Side-chain replacements in a nanobody directed at an archaeal nucleotide pyrophosphohydrolase

The site considered here, on a nucleotide pyrophosphohydrolase from Archaea, is largely helical and places aromatic and aliphatic side chains close to several glutamates. The chemical problem is that covering nonpolar surface releases water favorably, whereas covering a carboxylate is costly unless a polar partner compensates.

Target sequence: MEIRDAQRKIEAFCKERTWDEFRPSLVYVHLMEEISEIGEEILFEEGYKKEGAGHERSNPDVSREFAQTFSLLLQLASHFDVDLDDALARELDVMRERFPPERWQ

Starting nanobody: QVQLQESGGGLVQAGGSLRLSCKASGITLSKYVTTWYRQAPGKERELVALILRAGVTHTVDSVKGRFTISRDNVQNTVYLEMNNLKPEDTAVYYCNAARGLFSEGYWGQGTQVTVSS

Computed backbone of the complex, before any changes:
């Protein structure tokens, strides 16, 4: 699946449920909340947190957390009329010029 | 065991007010996105209002200015304050608590709100 196709599918999914009407600030805060879920899994995997000591480990399937987080980023980009496929392609060209590998070895 | 218990529904005249409660046990609502939905007879369930874990809220346009969602972390309860009620607000109101919008969550059994003209 291409990034543009994923973005269009999430736009349609949200529109069918009126979730496209959420304010960008609400979508942004929710994105940060989902990123925190990934952060909590990292803390469990690295041993900084343990189950049952006031910590809930709600979703051990990290691939689902990434998919849910990515979906929110796609939704947020659509609020700003950003085509992430185009934006990333252009930014990669900028980054290649800024960080040439011969200077970062 | 996780339970969500809605309460506060009933029969009210148009222009009246009600406060719905969604009390949780087995989970801490401040760690969940809590959403009020409603379902009128012959219609699909629709979102009414939600509150994020961080406390940011959203209310749909049809009830904006009339309904307010809030959370009391000490009581582990989410409220829906409904003012200036209209007959079209008549529905069963459901509470949902999920880790995120794209996640499956827990549902209450619903509470009936009936607004008479």
């Amino acid at each position: 699946m291409e990034i543009r196709d994923a973005q269009r599918k999430i736009e349609a999914f949200c529109k069918e449920r009126t979730w496209d009407e959420f304010r960008p600030s609400l979508v942004y805060v929710h994105l940060m909340e989902e990123i925190s879920e990934i952060g909590e899994e990292i803390l469990f995997e690295e041993g900084y947190k343990k189950e049952g000591a006031g910590h809930e480990r709600s979703n051990p399937d990290v691939s689902r957390e990434f998919a849910q987080t990515f979906s929110l980023l796609l939704q947020l980009a659509s609020h700003f009329d950003v085509d992430l496929d185009d934006a990333l392609a252009r930014e990669l060209d900028v980054m290649r010029e800024r960080f040439p590998p011969e200077r970062w070895q | 065991q996780v339970q969500l218990q809605e309460s506060g529904g009933g029969l009210v005249q148009a222009g009246g007010s009600l406060r719905l409660s969604c009390k949780a046990s087995g989970i801490t609502l401040s760690k969940y996105v809590t959403t009020w939905y409603r379902q009128a007879p012959g219609k699909e369930r629709e979102l009414v209002a939600l509150i994020l874990r961080a406390g940011v809220t959203h209310t749909v346009d049809s009830v904006k200015g009339r309904f307010t969602i809030s959370r009391d972390n000490v009581q582990n309860t989410v409220y829906l304050e409904m003012n200036n009620l209209k007959p079209e607000d008549t529905a069963v109101y459901y509470c949902n608590a999920a880790r995120g919008l794209f996640s499956e969550g827990y549902w209450g059994q619903g509470t009936q709100v009936t607004v008479s003209s």

All structures and outcomes are computed, each effect being inferred by comparing predicted interfaces rather than by measurement. Residues are numbered sequentially along each chain, not by an antibody scheme. Each round makes replacements in the working design, the best nanobody so far, and is judged against it.

(1) Leu52→Lys alters a CDR2 residue that rests against the target's Leu26, Val29 and His30. The binder bearing it is predicted to hold the target far less well than the working design. No reliable pose emerges, plausibly because this mostly nonpolar patch cannot compensate a buried charge.

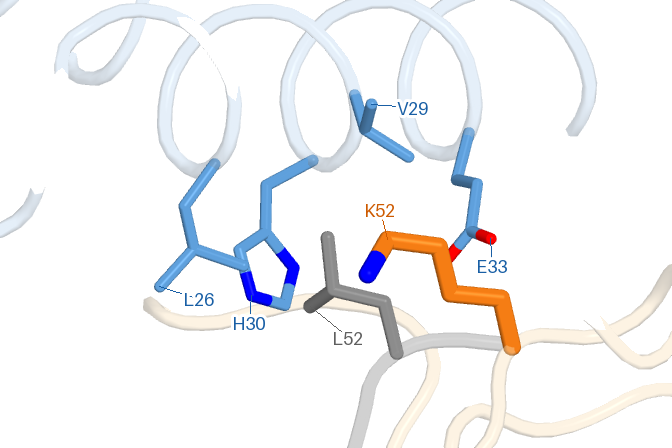
Leu52→Lys beside target Leu26, Val29, His30 and Glu33, with the old side chain gray, the new one orange and the target's residues blue. The close-ups each come from a single predicted structure, whose polar contacts are dashed; the description keeps to bonds found in a majority of the models.

(2) Lys31→Tyr changes a CDR1 residue with no consistent target contact. Predicted binding is on par with the working design. The tyrosine only grazes target Glu56, apparently too lightly to matter.

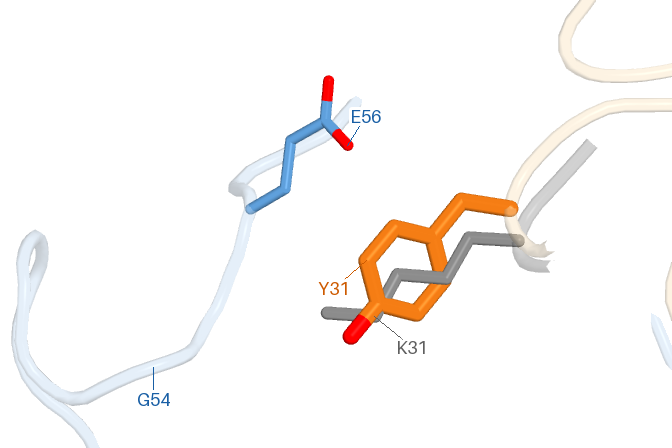
Lys31→Tyr with target Gly54 and Glu56.

(3) Phe102→Leu removes a CDR3 ring lodged among the target's Phe13, Trp19, Gln68, Ser71 and Leu72. The modelled interaction matches that of the working design. Leucine retains Phe13, Trp19 and Gln68, suggesting that a smaller hydrophobe can cover enough of this pocket. The binder's Arg99 meanwhile switches its salt bridge from target Glu56 to Glu40.

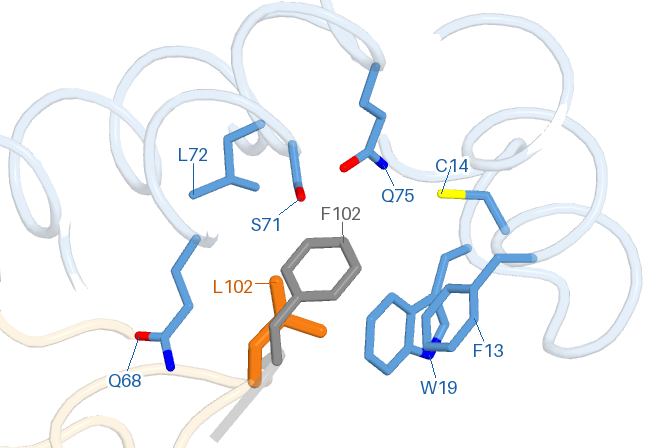
Phe102→Leu among target Phe13, Trp19, Gln68, Ser71 and Leu72.

(4) Ile27→Met affects a CDR1 residue that just brushes target Glu56. The replacement leaves predicted binding as it is. Methionine finds no stable partner, consistent with a peripheral position, and the binder's Arg53 and Arg99 each lose a polar contact without evident cost.

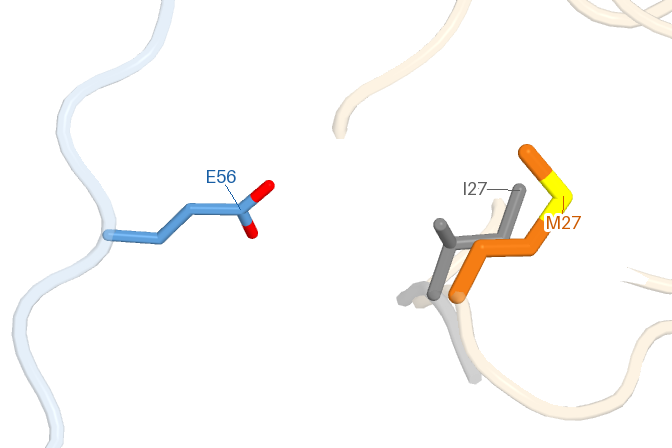
Ile27→Met with target Glu56.

(5) Arg53→Lys concerns a CDR2 residue that hydrogen-bonds to target Glu33 and forms a salt bridge with Glu37. Predicted binding goes up, and Lys53 enters the working design. Lysine gives up the bond to the Glu33 backbone but keeps the one made by its own backbone, and now pairs with both Glu34 and Glu37. Its compact charged tip may fit better between these carboxylates.

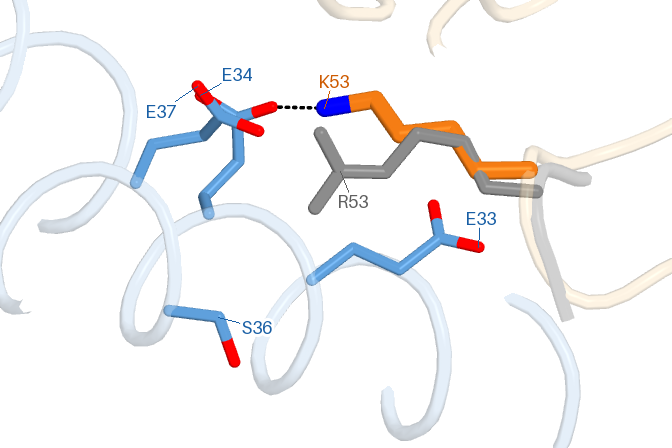
Arg53→Lys beside target Glu33, Glu34 and Glu37.

(6) Arg99→Gly/Phe102→Asn changes two CDR3 residues: the arginine pairs with target Glu56 and touches Ser58, while the phenylalanine contacts Phe13, Trp19, Ser71 and Leu72. This binder is expected to adhere less well than the working design. Both new residues make only glancing contacts, and the binder's Leu47 and Val56 lose target Phe22 and Leu26, respectively. A polar amide in a nonpolar pocket is a plausible cause, but so is the flexibility glycine adds.

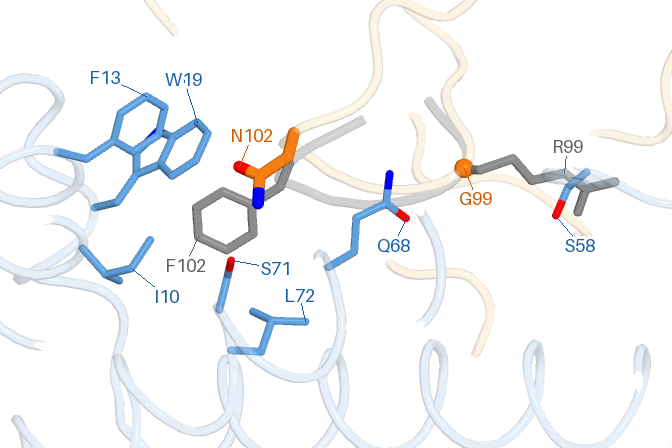
Arg99→Gly/Phe102→Asn with target Phe13, Trp19, Ser58, Ser71 and Leu72.

(7) Arg99→Pro replaces the same arginine alone, with its links to target Glu56 and Ser58. The modelled binder is about as tight as the working design. Proline merely skims Glu34 and Ser58, so the salt bridge appears dispensable. This casts suspicion on Asn102 in round 6, although proline and glycine affect a loop differently.

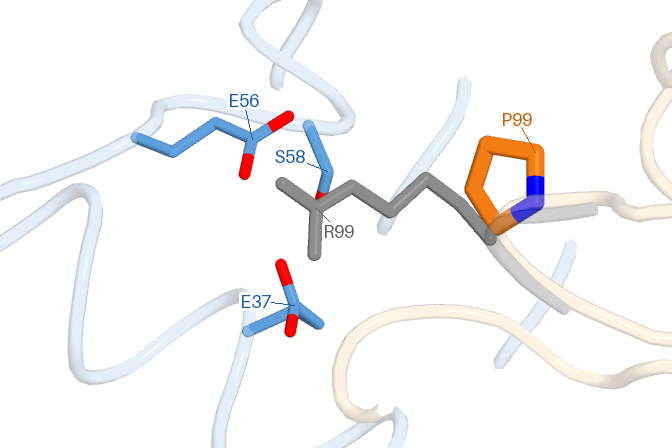
Arg99→Pro with target Glu37, Glu56 and Ser58.

(8) Ser103→Arg enlarges a CDR3 residue that hydrogen-bonds to target Gln68. Carrying it, the binder forms a predicted interaction equal to the working design's. Arginine lies against Gln68 without the hydrogen bond, so one modest contact seems to substitute for another.

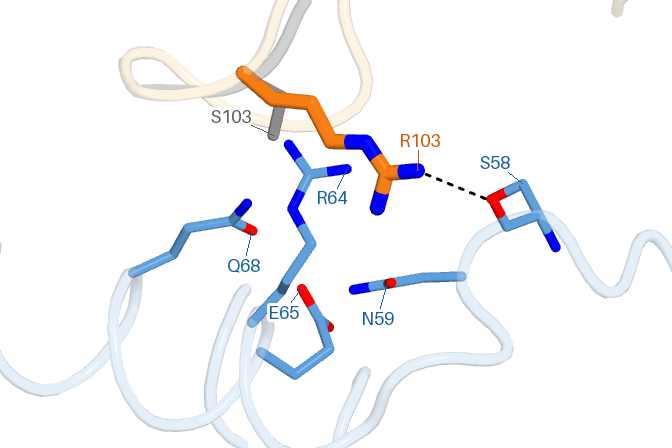
Ser103→Arg near target Arg64, Glu65 and Gln68.

(9) Leu101→Ser shortens a CDR3 residue that contacts the target's Trp19, Phe22 and His30 and bonds to His30 through its backbone. The replacement weakens predicted binding. Serine keeps the backbone bond and the Trp19 contact, and adds a hydrogen bond to His30, but loses Phe22. The added bond probably cannot repay the lost nonpolar burial.

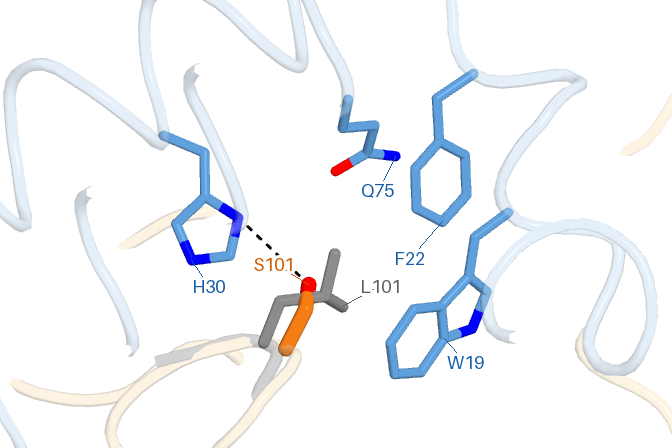
Leu101→Ser among target Trp19, Phe22 and His30.

(10) Lys53→Tyr exchanges the lysine that bridges target Glu34 and Glu37 and lies along Glu33. Computed binding goes down. Tyrosine preserves the Glu33 contacts but forms neither salt bridge, which suggests that these glutamates reward positive charge over bulk.

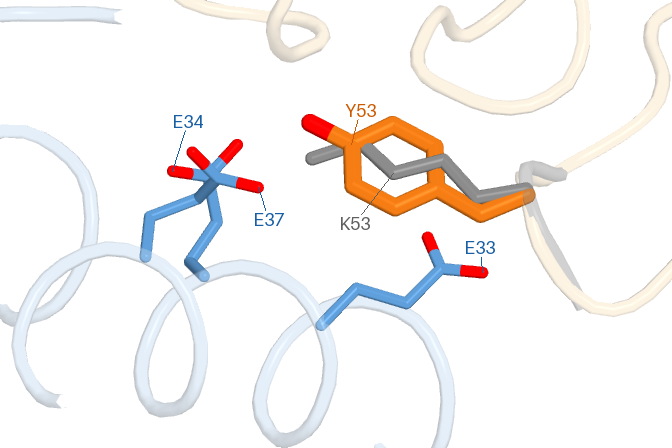
Lys53→Tyr beside target Glu33, Glu34 and Glu37.

(11) Tyr32→Arg/Phe102→Met combines a CDR1 residue that lightly touches target Glu56 with the ring held by Phe13, Trp19, Ser71 and Leu72. The resulting binder is predicted to attach as well as the working design. Arg32 has no lasting partner, Met102 contacts Trp19, Gln68 and Ser71, and the binder's Lys53 loses target Glu34. As in round 3, the pocket seems to accept a nonaromatic hydrophobe.

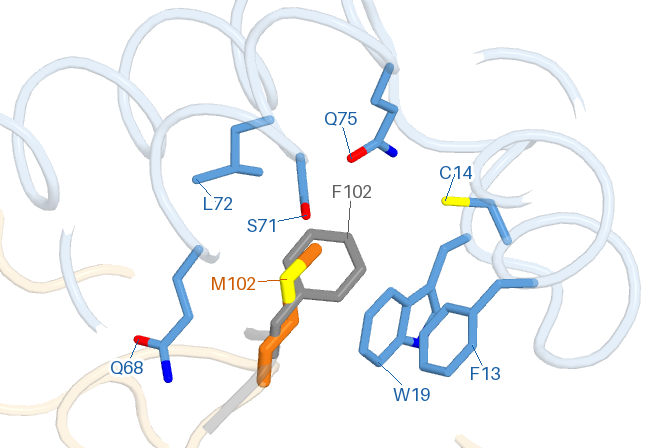
Phe102→Met among target Phe13, Trp19, Gln68, Ser71 and Leu72.

(12) Leu52→Gly removes the side chain that now covers target Leu26, Val29, His30 and Glu33. The prediction is a far looser binder than the working design, with no dependable placement on the target. Since glycine introduces no charge, losing the leucine may itself explain much of round 1.

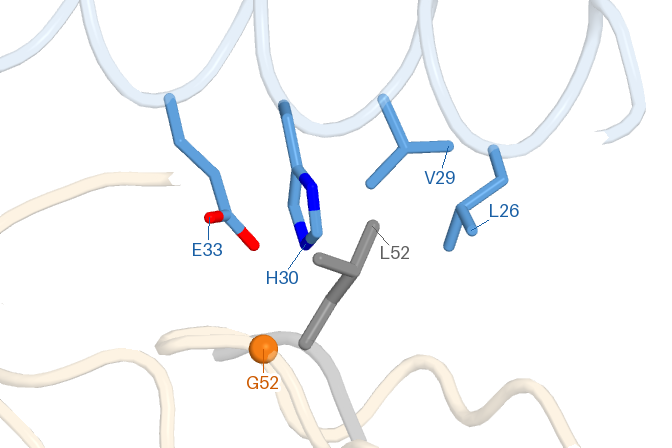
Leu52→Gly beside target Leu26, Val29, His30 and Glu33.

(13) Ser103→His revisits the hydrogen-bonding partner of target Gln68. The computed interaction is comparable to that of the working design. Histidine bonds to both Gln68 and Glu34, but the binder's Lys53 loses its Glu34 salt bridge, so gain and loss may cancel.

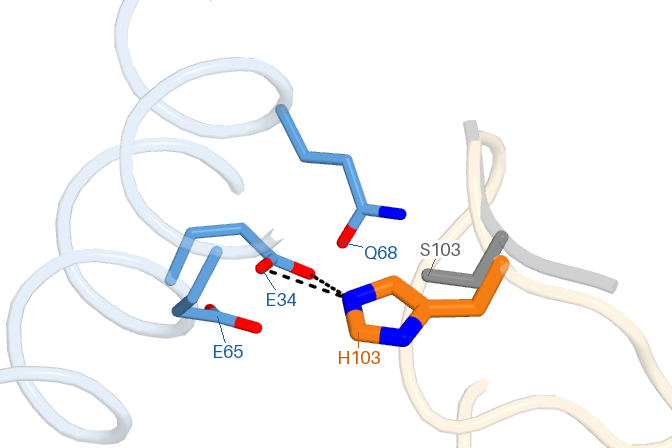
Ser103→His with target Glu34, Glu65 and Gln68.

(14) Arg99→Tyr/Leu101→Phe replaces the partner of target Glu56 and Ser58 together with the leucine against Trp19, Phe22 and His30. The pair leaves expected binding unchanged. Tyr99 makes only faint contacts, while Phe101 keeps the leucine's partners and reaches Leu26 and Leu72. There is evidently room for a ring at 101, although its separate effect is unknown.

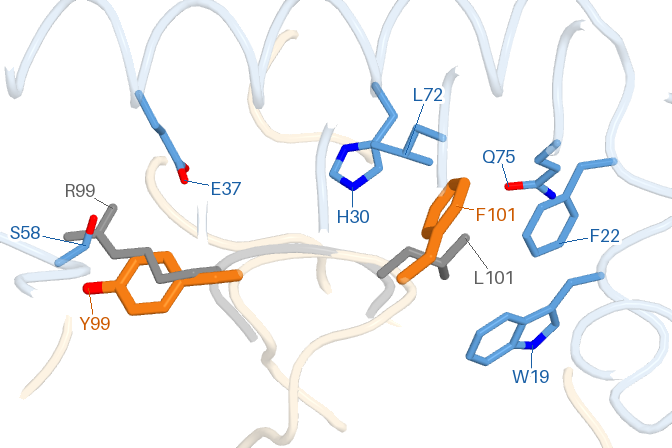
Arg99→Tyr/Leu101→Phe with target Trp19, Phe22, His30, Ser58 and Leu72.

(15) Leu101→Gln/Ser103→Ile alters the same leucine, set against target Trp19, Phe22 and His30, and the serine bonded to Gln68. Predicted binding falls steeply. Gln101 gains a hydrogen bond to Gln75 but loses Phe22, and Ile103 touches Gln68 without bonding to it. Rounds 8, 9 and 13 make polarity at 101 the likelier cause, though neither replacement is tested alone.

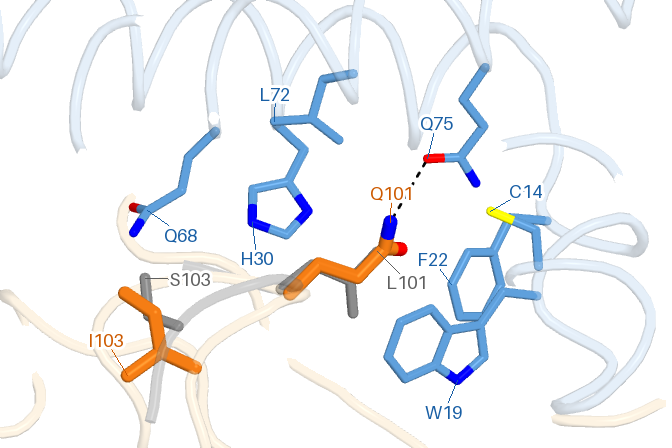
Leu101→Gln/Ser103→Ile with target Trp19, Phe22, His30, Gln68 and Gln75.

(16) Val56→Leu/Phe102→Tyr enlarges a CDR2 residue lying on target Leu26 and Val29, and the ring among Phe13, Trp19, Ser71 and Leu72. This binder is predicted to grip the target better than the working design, and both replacements are retained. Leu56 extends to Arg23, while Tyr102 keeps the ring's contacts, adds Gln68 and hydrogen-bonds to Gln75. Each preserves nonpolar contact while adding something new, and either or both could account for the gain.

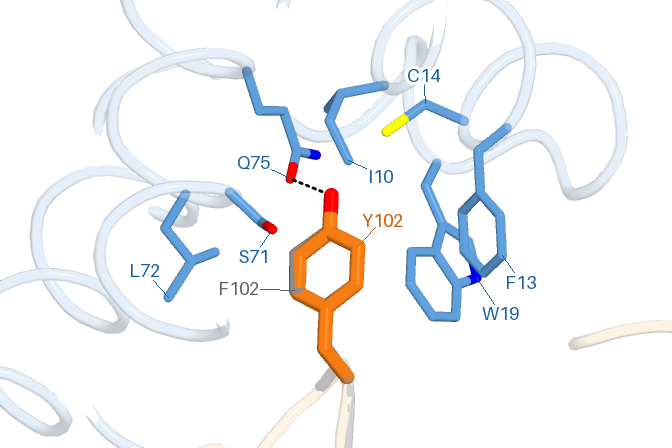
Phe102→Tyr among target Phe13, Trp19, Ser71, Leu72 and Gln75.

(17) Leu101→Trp again replaces the leucine facing target Trp19, Phe22 and His30. The modelled binder is tighter than the working design, and Trp101 is adopted. Tryptophan keeps those contacts and the backbone bond, spreads to Leu26, Val27 and Leu72, and hydrogen-bonds to Gln75. The indole probably benefits from combining broad burial with a polar bond, where Phe101 offered only burial and Gln101 the bond with less burial. Elsewhere, the binder's Arg99 regains target Glu56 and Leu56 loses target Arg23.

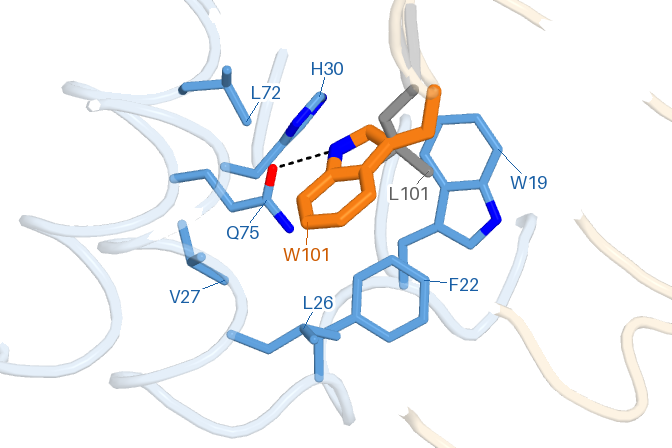
Leu101→Trp among target Trp19, Phe22, Leu26, Val27, His30, Leu72 and Gln75.

(18) Leu52→Ala trims the side chain spanning target Leu26, Val29, His30 and Glu33. The predicted interaction is weaker than that of the working design. Alanine scarcely reaches Leu26, and the binder's Lys53 loses its backbone bond to target Glu33, suggesting that the leucine also helps seat CDR2. The loss is milder than with glycine, but the surrounding design has changed too.

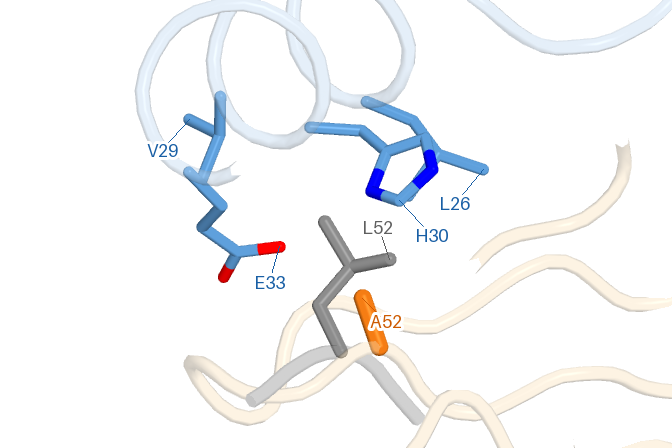
Leu52→Ala beside target Leu26, Val29, His30 and Glu33.

The best design overall comes from round 17 and carries Arg53→Lys/Val56→Leu/Leu101→Trp/Phe102→Tyr. It is predicted to bind far better than the starting nanobody, with a confidently modelled interface.

Final nanobody: QVQLQESGGGLVQAGGSLRLSCKASGITLSKYVTTWYRQAPGKERELVALILKAGLTHTVDSVKGRFTISRDNVQNTVYLEMNNLKPEDTAVYYCNAARGWYSEGYWGQGTQVTVSS

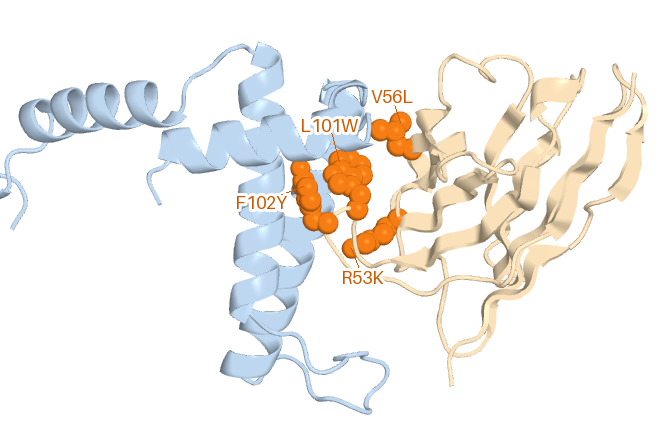
The final complex, with the target pale blue, the binder pale orange and the side chains that differ from the start shown as orange spheres.

The predictions favor an interface carried by CDR2 and CDR3. Binder position 52 needs a substantial hydrophobe, with leucine the best tested, over the target's Leu26, Val29 and His30. Position 53 needs a positive charge, preferably lysine, facing target Glu34 and Glu37. Position 101 does best with tryptophan, which covers the surface around target Trp19 and Phe22 and bonds to Gln75. Position 102 accepts several hydrophobes against target Trp19 and its neighbors, and tyrosine there is favored jointly with leucine at 56. Binder positions 27, 31, 32, 99 and 103 appear more permissive, with no predicted gain from the replacements tried. The changes to avoid are shrinking or charging 52, neutralizing 53, and trading the nonpolar bulk at 101, and probably 102, for a smaller or more polar side chain, even one that gains a hydrogen bond.